Mutational analysis of a nanobody against a DUF2577 domain-containing protein

The nanobody covered a surface built around one strand of its target, a DUF2577 domain-containing protein from Paenibacillaceae. That strand (E42 to L45) had a hydrophobic center at I43 and I44 and was flanked by acidic residues, D41 at one end and D46 to D49 at the other. Nearby lay I29, R36, S38 and V63. The binder's CDR3 paired with the strand through backbone hydrogen bonds, while CDR1 and CDR2 covered the adjoining surface. All structures and binding effects described here were computed, and none was measured in a laboratory.

Target sequence: MEEWSINMAKMFKERENKAPLEPTTGKVIGLLPNLRLSLGDEIILDDEDIIVSNRIYSLNLVVGDELILFPSANGQAYYVMDKVGG

Starting nanobody: EVQLVESGGGLVEAGGSLRLSCVASGLDSDLLVMAWFRQVPGQEREFVSHINVRVGITYYADSVKGRFTISRDNAKNAMYLQMNELKPDDTAVYYCAAEDDRARRRIYIRNLSFWGQGTQVTVSS

Predicted structure:
């Protein structure tokens, strides 16, 4: 129990020290198969910027849907995991 | 070459309204996004709003949400910013910016390729 908690704390500290990246959301502005996502007032990602989970292909996405993204450690790609619930 | 020309700036009393226009010309390809920024001398340029031209999805800075409305006219390659309930804090030079849809790459909203010369908006108390 405590050993697991210590390992988790070390992992989070190491990510903070390297300017850690956090989960974010993006709105669909281009549909599959060439998915394109708008991340608020910051970034627009195209299909070469993203790695799409199988879950996404089973959804009936529409323009404006919000998807949950995790950036890769080096910030060169985004993992697209699932649609925001609701 | 792509050129963006802003218009519609001026002097208005607090609580009033203005409508800014941005007309794009010299396009080789469709635009992906058009945006409004504003800048007070001596301060960093501030994001105001952007619109994804093809699909019409919009974003607003929190400071203008509910008061400003961005829209587009695809037939005229034009974008508009309807500014209502203006406050003295809205005083700035407003810039139109855009990015075309030609390159398949990541687009940083604060580093778009095309920029206008700006139009002054002054809100008096």
């Amino acid at each position: 129990m405590e050993e697991w908690s210590i390992n988790m704390a070390k992992m989070f500290k190491e990510r903070e020290n390297k300017a850690p990246l956090e989960p974010t959301t993006g709105k669909v502005i281009g549909l599959l198969p060439n998915l394109r996502l708008s991340l608020g007032d910051e970034i627009i990602l195209d299909d070469e910027d993203i790695i799409v989970s199988n879950r996404i292909y089973s959804l009936n996405l529409v323009v404006g849907d919000e998807l949950i993204l995790f950036p890769s450690a080096n910030g060169q790609a985004y993992y697209v995991m699932d649609k925001v619930g609701g | 070459e792509v050129q963006l020309v802003e218009s519609g700036g001026g002097l208005v009393e607090a609580g009033g309204s203005l409508r800014l226009s941005c007309v794009a010309s010299g396009l080789d390809s469709d635009l992906l996004v058009m945006a409004w920024f504003r800048q007070v001398p001596g301060q960093e340029r501030e994001f105001v709003s952007h619109i994804n031209v093809r699909v019409g999805i919009t974003y607003y800075a929190d400071s203008v949400k509910g008061r400003f409305t961005i829209s587009r006219d695809n037939a005229k390659n034009a974008m508009y910013l309807q500014m209502n309930e203006l406050k003295p804090d809205d005083t700035a030079v407003y810039y139109c910016a855009a990015e075309d849809d030609r390159a398949r790459r990541r687009i940083y909203i604060r580093n778009l390729s095309f920029w206008g010369q700006g139009t002054q908006v002054t809100v008096s108390s």

Residues are numbered sequentially along each chain, without an antibody numbering scheme. Every mutation was made in the binder, and each step was built on and compared with the working design, the best one up to that point.

1. N52Y changed a CDR2 asparagine that rested against target I29. The variant was predicted to bind more tightly than the starting nanobody and became the working design. The tyrosine kept I29, reached target S38 and I44, and hydrogen-bonded to S38. Its larger ring and hydroxyl probably suited this partly polar patch, outweighing the loss of binder H50's hydrogen bond to target G40 and binder V55's contact with I29.

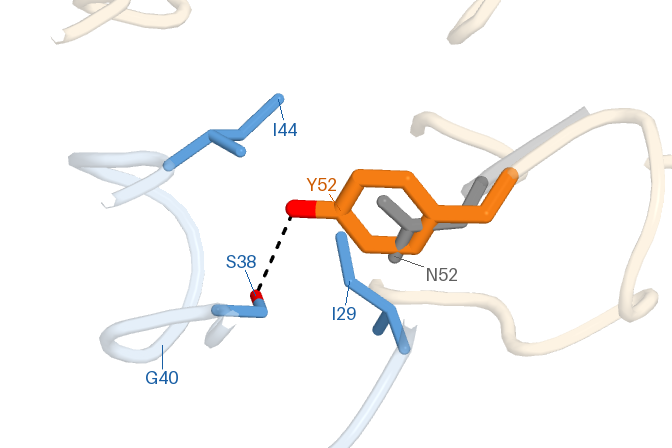
N52Y near target I29, S38, G40 and I44, with the old side chain gray, the new one orange and target residues blue. These views use one predicted model apiece and draw its polar contacts as dashes; the description keeps to bonds found in a majority of the models.

2. V33P+I57V altered a CDR1 valine touching target I44 and a CDR2 isoleucine touching target K27 and V63. The pair sharply reduced predicted binding and was discarded. The variant could not be placed reliably on the target, so its contacts were unknown. Proline may have distorted the backbone, or the shorter valine may have loosened the packing.

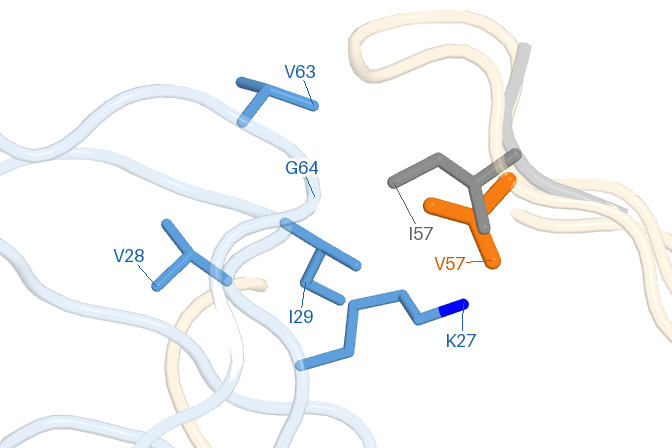
I57V near target K27, I29 and V63, with the variant laid onto the earlier design's pose.

3. D101L replaced a CDR3 aspartate that held target R36 through a salt bridge and a backbone hydrogen bond. Predicted binding moved in neither direction, and the aspartate stayed. Leucine kept the backbone bond but could not form the salt bridge, suggesting that this charge pair contributed little overall.

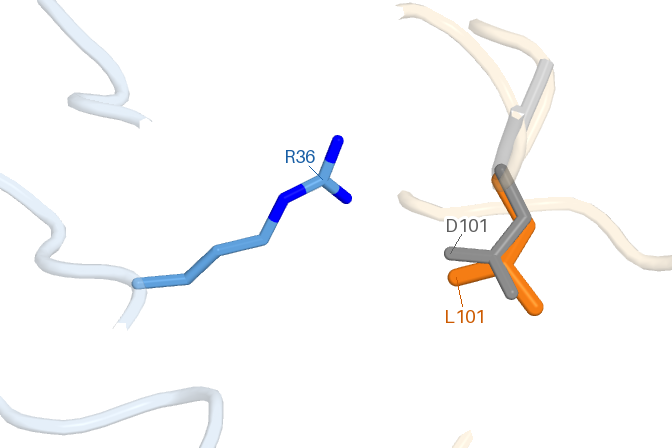
D101L beside target R36.

4. D101E+R106I changed the same aspartate and a CDR3 arginine. R106 had lain against target I43, L45 and D49, formed a salt bridge with D49, and hydrogen-bonded to the backbone of G75 and Q76. The variant was predicted to bind less tightly than the working design and was rejected. E101 kept only the backbone bond to R36, and I106 only nonpolar contact with L45 and D49. Given step 3, losing the arginine was the likelier cause, although it was not tested alone.

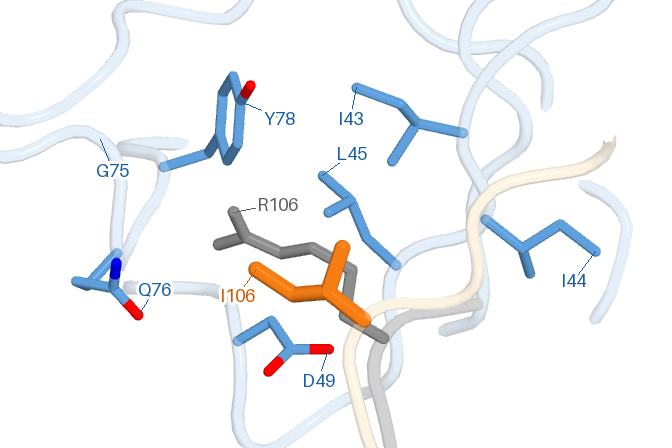
R106I among target I43, L45, D49, G75 and Q76.

5. R54A+D101A shortened a CDR2 arginine with no lasting target contact and the aspartate paired with target R36. Together they boosted predicted binding, and both were carried forward. A54 made no persistent contact either, and A101 retained the backbone bond to R36. The contacts did not explain the gain, and neither mutation could be credited alone.

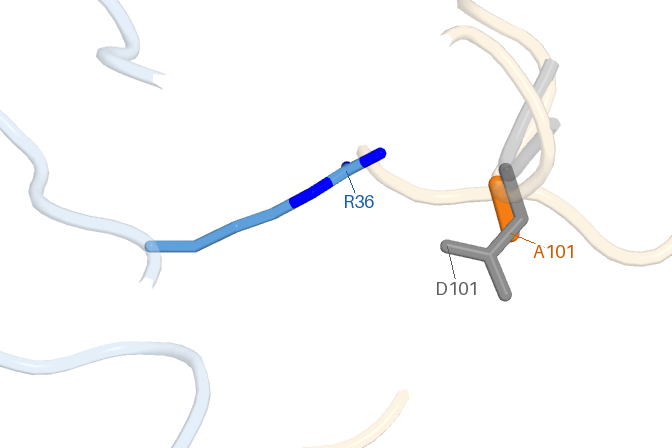
D101A beside target R36.

6. I107L altered a CDR3 residue that met target I44 with both its backbone and its side chain. Predicted binding went steeply downward, and the isoleucine was retained. Leucine preserved both interactions and binder R104 gained a salt bridge to target E48, but binder V33 lost I44, R106 lost its packing against D49, and R110 lost a hydrogen bond to D41. Isoleucine's β-branched shape favors strands and may have kept the surrounding residues in position.

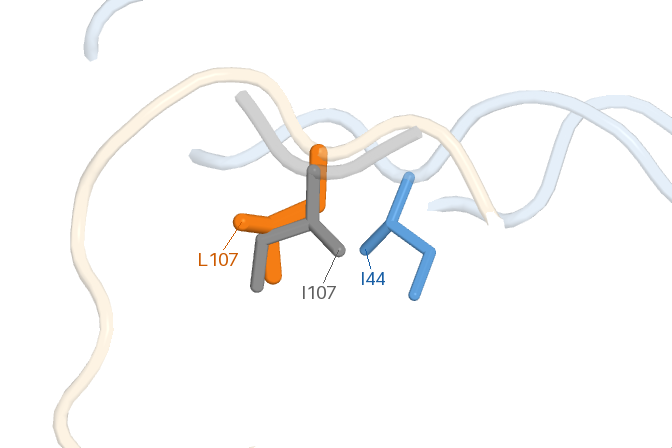
I107L at target I44, with the old binder laid onto the new pose.

7. R104Y replaced a CDR3 arginine that formed salt bridges with target D46 and D47 while lying close to the like-charged R36. The variant was predicted to bind far less tightly than the working design and was dropped. The tyrosine only grazed D46. A neutral ring was probably a poor match for this acidic patch, even with the repulsion from R36 removed.

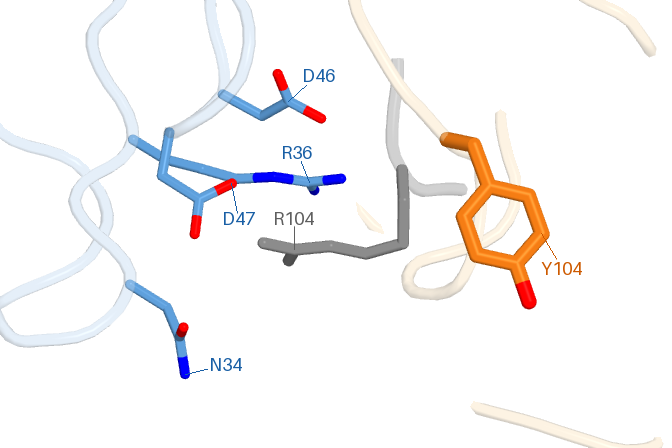
R104Y near target R36, D46 and D47.

8. Y52N+A101E reverted the tyrosine that covered target I29, S38 and I44, and put an acid in place of the alanine whose backbone bonded to R36. The combination reduced predicted binding and was not kept. N52 reached only I29, although binder Y59 picked up S38, and E101 formed no salt bridge. The result agreed with step 1, though the glutamate may also have contributed.

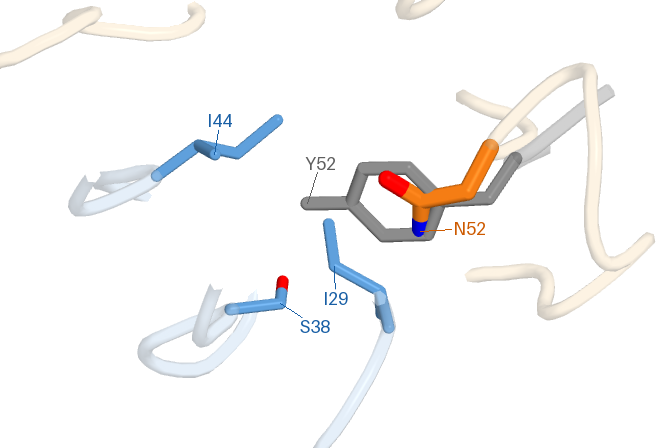
Y52N near target I29, S38 and I44.

9. R105F+R106L replaced adjacent CDR3 arginines. R105 only brushed target I44, D46 and D49, whereas R106 was anchored at I43, L45, D49 and Q76. The predicted shift in binding was strongly downward, and the pair was rejected. F105 made a backbone bond to D46, and L106 still met I43 and L45, but the D49 salt bridge and Q76 bond disappeared. Binder R110 also lost its bonds to target D41. Hydrophobic contact apparently could not replace these polar interactions.

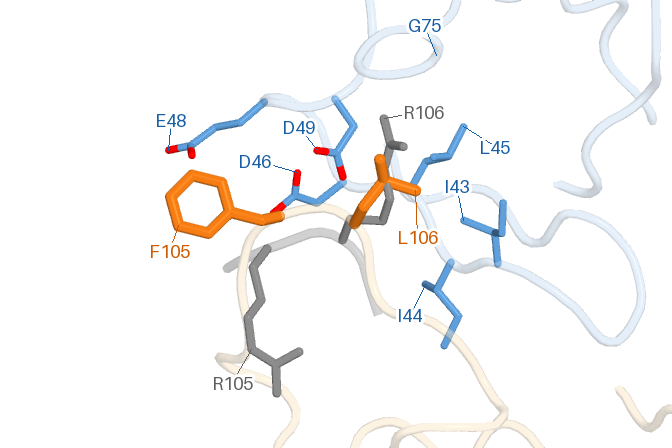
R105F+R106L near target I43, L45, D46 and D49.

10. S29V+R105G changed a CDR1 serine with no persistent target contact and the loosely engaged R105. This variant was predicted to bind more tightly than the working design and replaced it. V29 formed no stable contact, while the G105 backbone bonded to target D46. Binder R104 gained packing and a salt bridge with target E48, although R106 packed less against D49. Glycine may have let the loop settle against the acidic patch, but its effect was not separated from that of S29V.

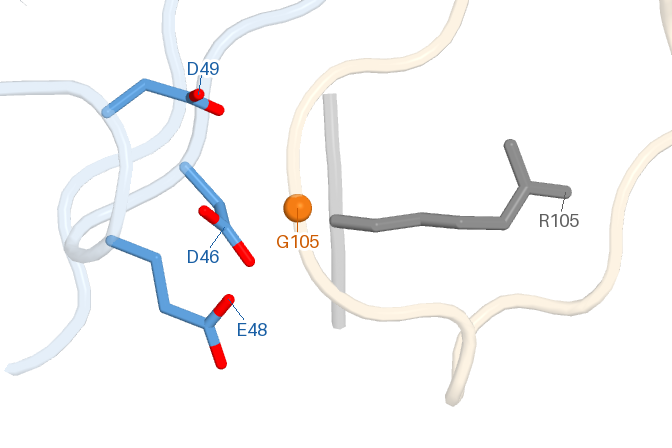
R105G near target D46, E48 and D49.

11. Y59T+G105H altered a CDR2 tyrosine lying over target G40 and D41, and the glycine bonded to D46. These mutations greatly reduced predicted binding and were discarded. H105 kept the backbone bond, but T59 no longer held any target contact. Losing the ring's coverage was a plausible cause, though histidine may also have restricted the loop.

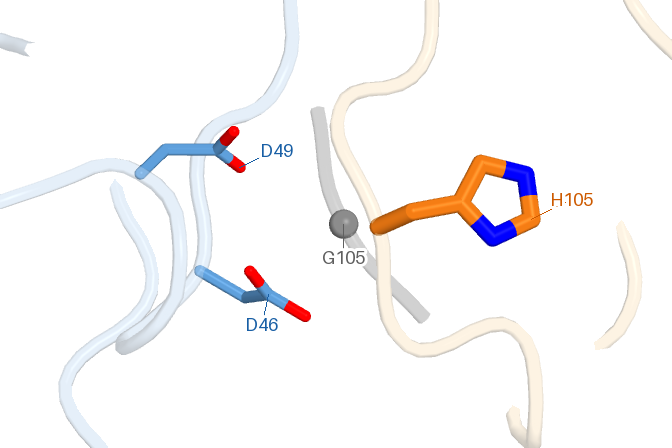
G105H near target D46 and D49, with the old binder laid onto the new pose.

12. A103V+R104Y changed a CDR3 alanine whose backbone bonded to target R36, and the arginine now paired with D46, D47 and E48. Predicted binding moved sharply downward, leaving the working design unchanged. V103 kept its backbone bond and Y104 hydrogen-bonded to E48, but the salt bridges were gone and binder V33 lost target I44. As in step 7, removing the positive charge probably hurt.

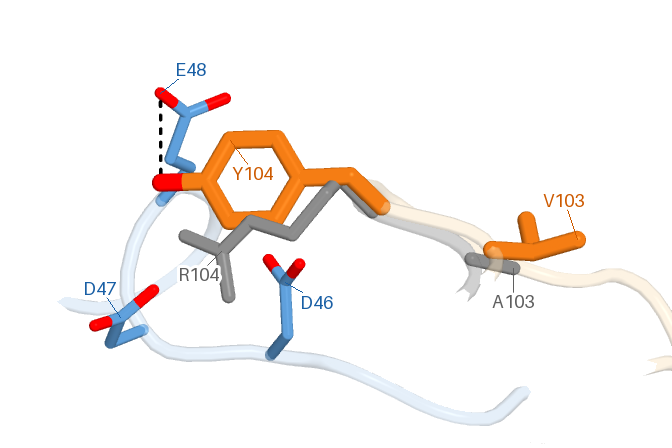
A103V+R104Y near target D46, D47 and E48.

13. Y59R+R110D replaced the tyrosine over target G40 and D41, and a CDR3 arginine that formed salt bridges with D41 and E42. The variant was predicted to bind much less tightly than the working design and was rejected. R59 gained a salt bridge to D41, but D110 disengaged, and binder F47, H50 and I109 all lost contact with D41. An aspartate facing acidic residues was probably repelled, and the new salt bridge did not compensate.

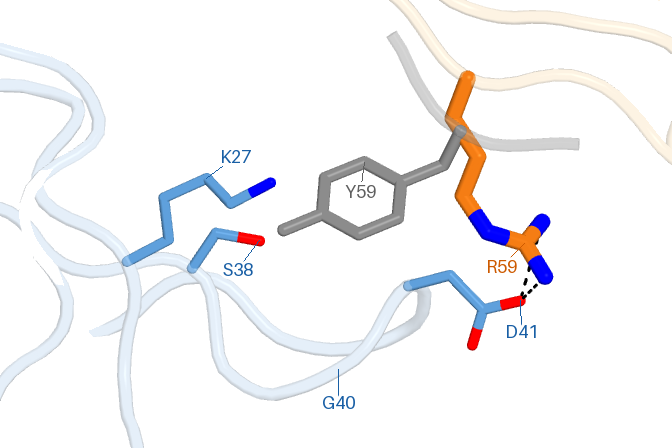
Y59R near target S38, G40 and D41.

14. L32F+Y59K altered a CDR1 leucine nestled against target R36 and I44, together with the same tyrosine. The effect was a large reduction in predicted binding, and neither was kept. K59 still covered G40 and D41, but F32 had no stable contact. Binder Y52 also lost target S38, and R110 lost its hydrogen bond to D41. The ring may have been too bulky for the leucine's site, although the lysine could have shared the blame.

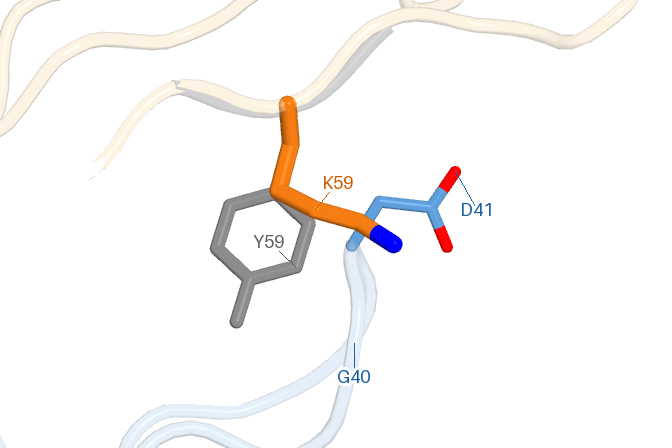
Y59K at target G40 and D41, with the old binder laid onto the new pose.

15. R104K exchanged the arginine paired with target D46, D47 and E48 for another basic residue. Predicted binding showed no clear shift, and the arginine stayed. Lysine still lay against E48 but formed none of the salt bridges. Set beside the tyrosine variants, this suggested that a flexible, positive side chain mattered more than any particular ion pair.

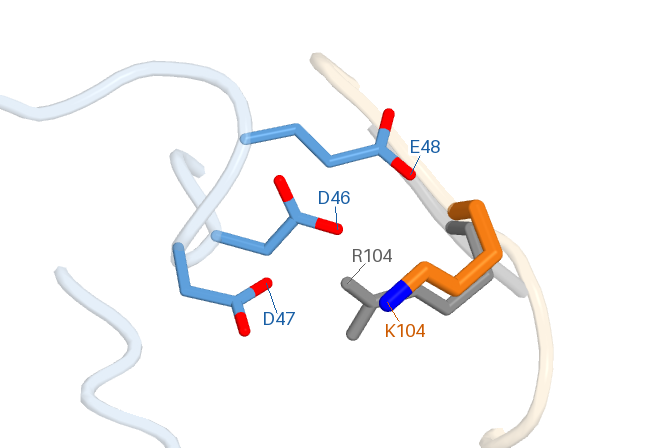
R104K near target D46, D47 and E48.

16. L32Y changed only the leucine touching target R36 and I44. The variant was predicted to bind far less tightly than the working design and was dropped. No reliable binding arrangement emerged, leaving the cause uncertain. Together with step 14, the result suggested that an aromatic ring did not fit here.

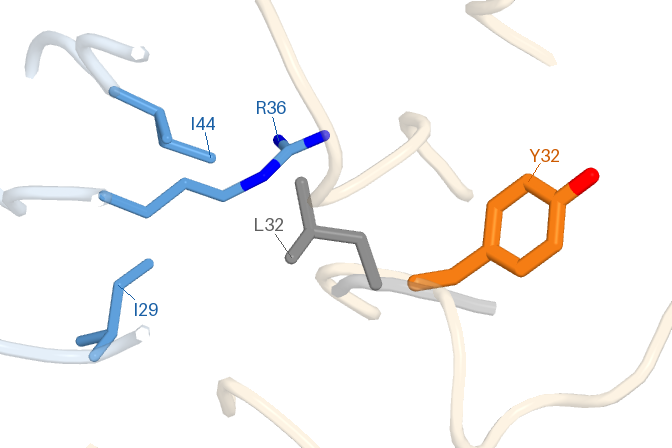
L32Y near target I29, R36 and I44, with the variant laid onto the earlier design's pose.

17. I57L+R106V changed the isoleucine touching target K27 and V63, and the arginine spanning I43, L45, D49, G75 and Q76. The pair lowered predicted binding and was not retained. L57 lost V63. V106 lay against I43, L45 and D49 and kept the backbone bond to D49, but lacked the salt bridge and the bonds to G75 and Q76. Either loss could have contributed.

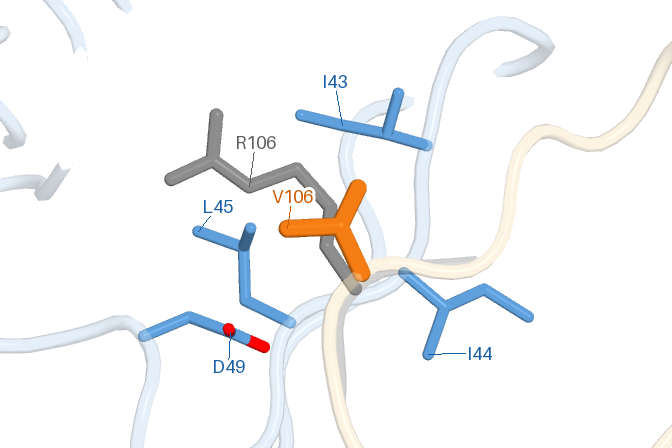
R106V near target I43, L45 and D49, with the old binder laid onto the new pose.

The best design overall came from step 10 and carried S29V+N52Y+R54A+D101A+R105G. It was predicted to bind far more tightly than the starting nanobody, with a confidently modelled interface.

Final nanobody: EVQLVESGGGLVEAGGSLRLSCVASGLDVDLLVMAWFRQVPGQEREFVSHIYVAVGITYYADSVKGRFTISRDNAKNAMYLQMNELKPDDTAVYYCAAEDARARGRIYIRNLSFWGQGTQVTVSS

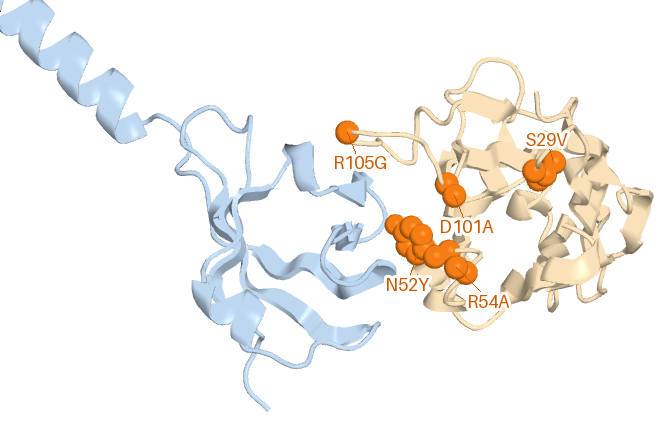
The final complex, with the target pale blue, the binder pale orange and side chains differing from the start shown as orange spheres.

Overall, the predictions favored a binder that paired with the target's strand through I107 and I109 and surrounded target I44 with closely fitting side chains: L32, V33, Y52 and I107. Tyrosine at binder position 52 also supplied a hydrogen bond to target S38. The acidic flanks favored positive residues, namely arginine or lysine at 104 facing D46 to E48, arginine at 106 facing D49, and arginine at 110 facing D41 and E42. Binder positions 101 and 105 engaged through their backbones, and alanine and glycine sufficed there.

The predictions disfavored tyrosine at binder positions 32 and 104, and even the conservative leucine at 107. Variants with phenylalanine at 32, proline at 33, an aliphatic residue at 106, aspartate at 110, or a replacement for I57 or Y59 also fared worse, but each carried a second mutation, so those cautions were less certain.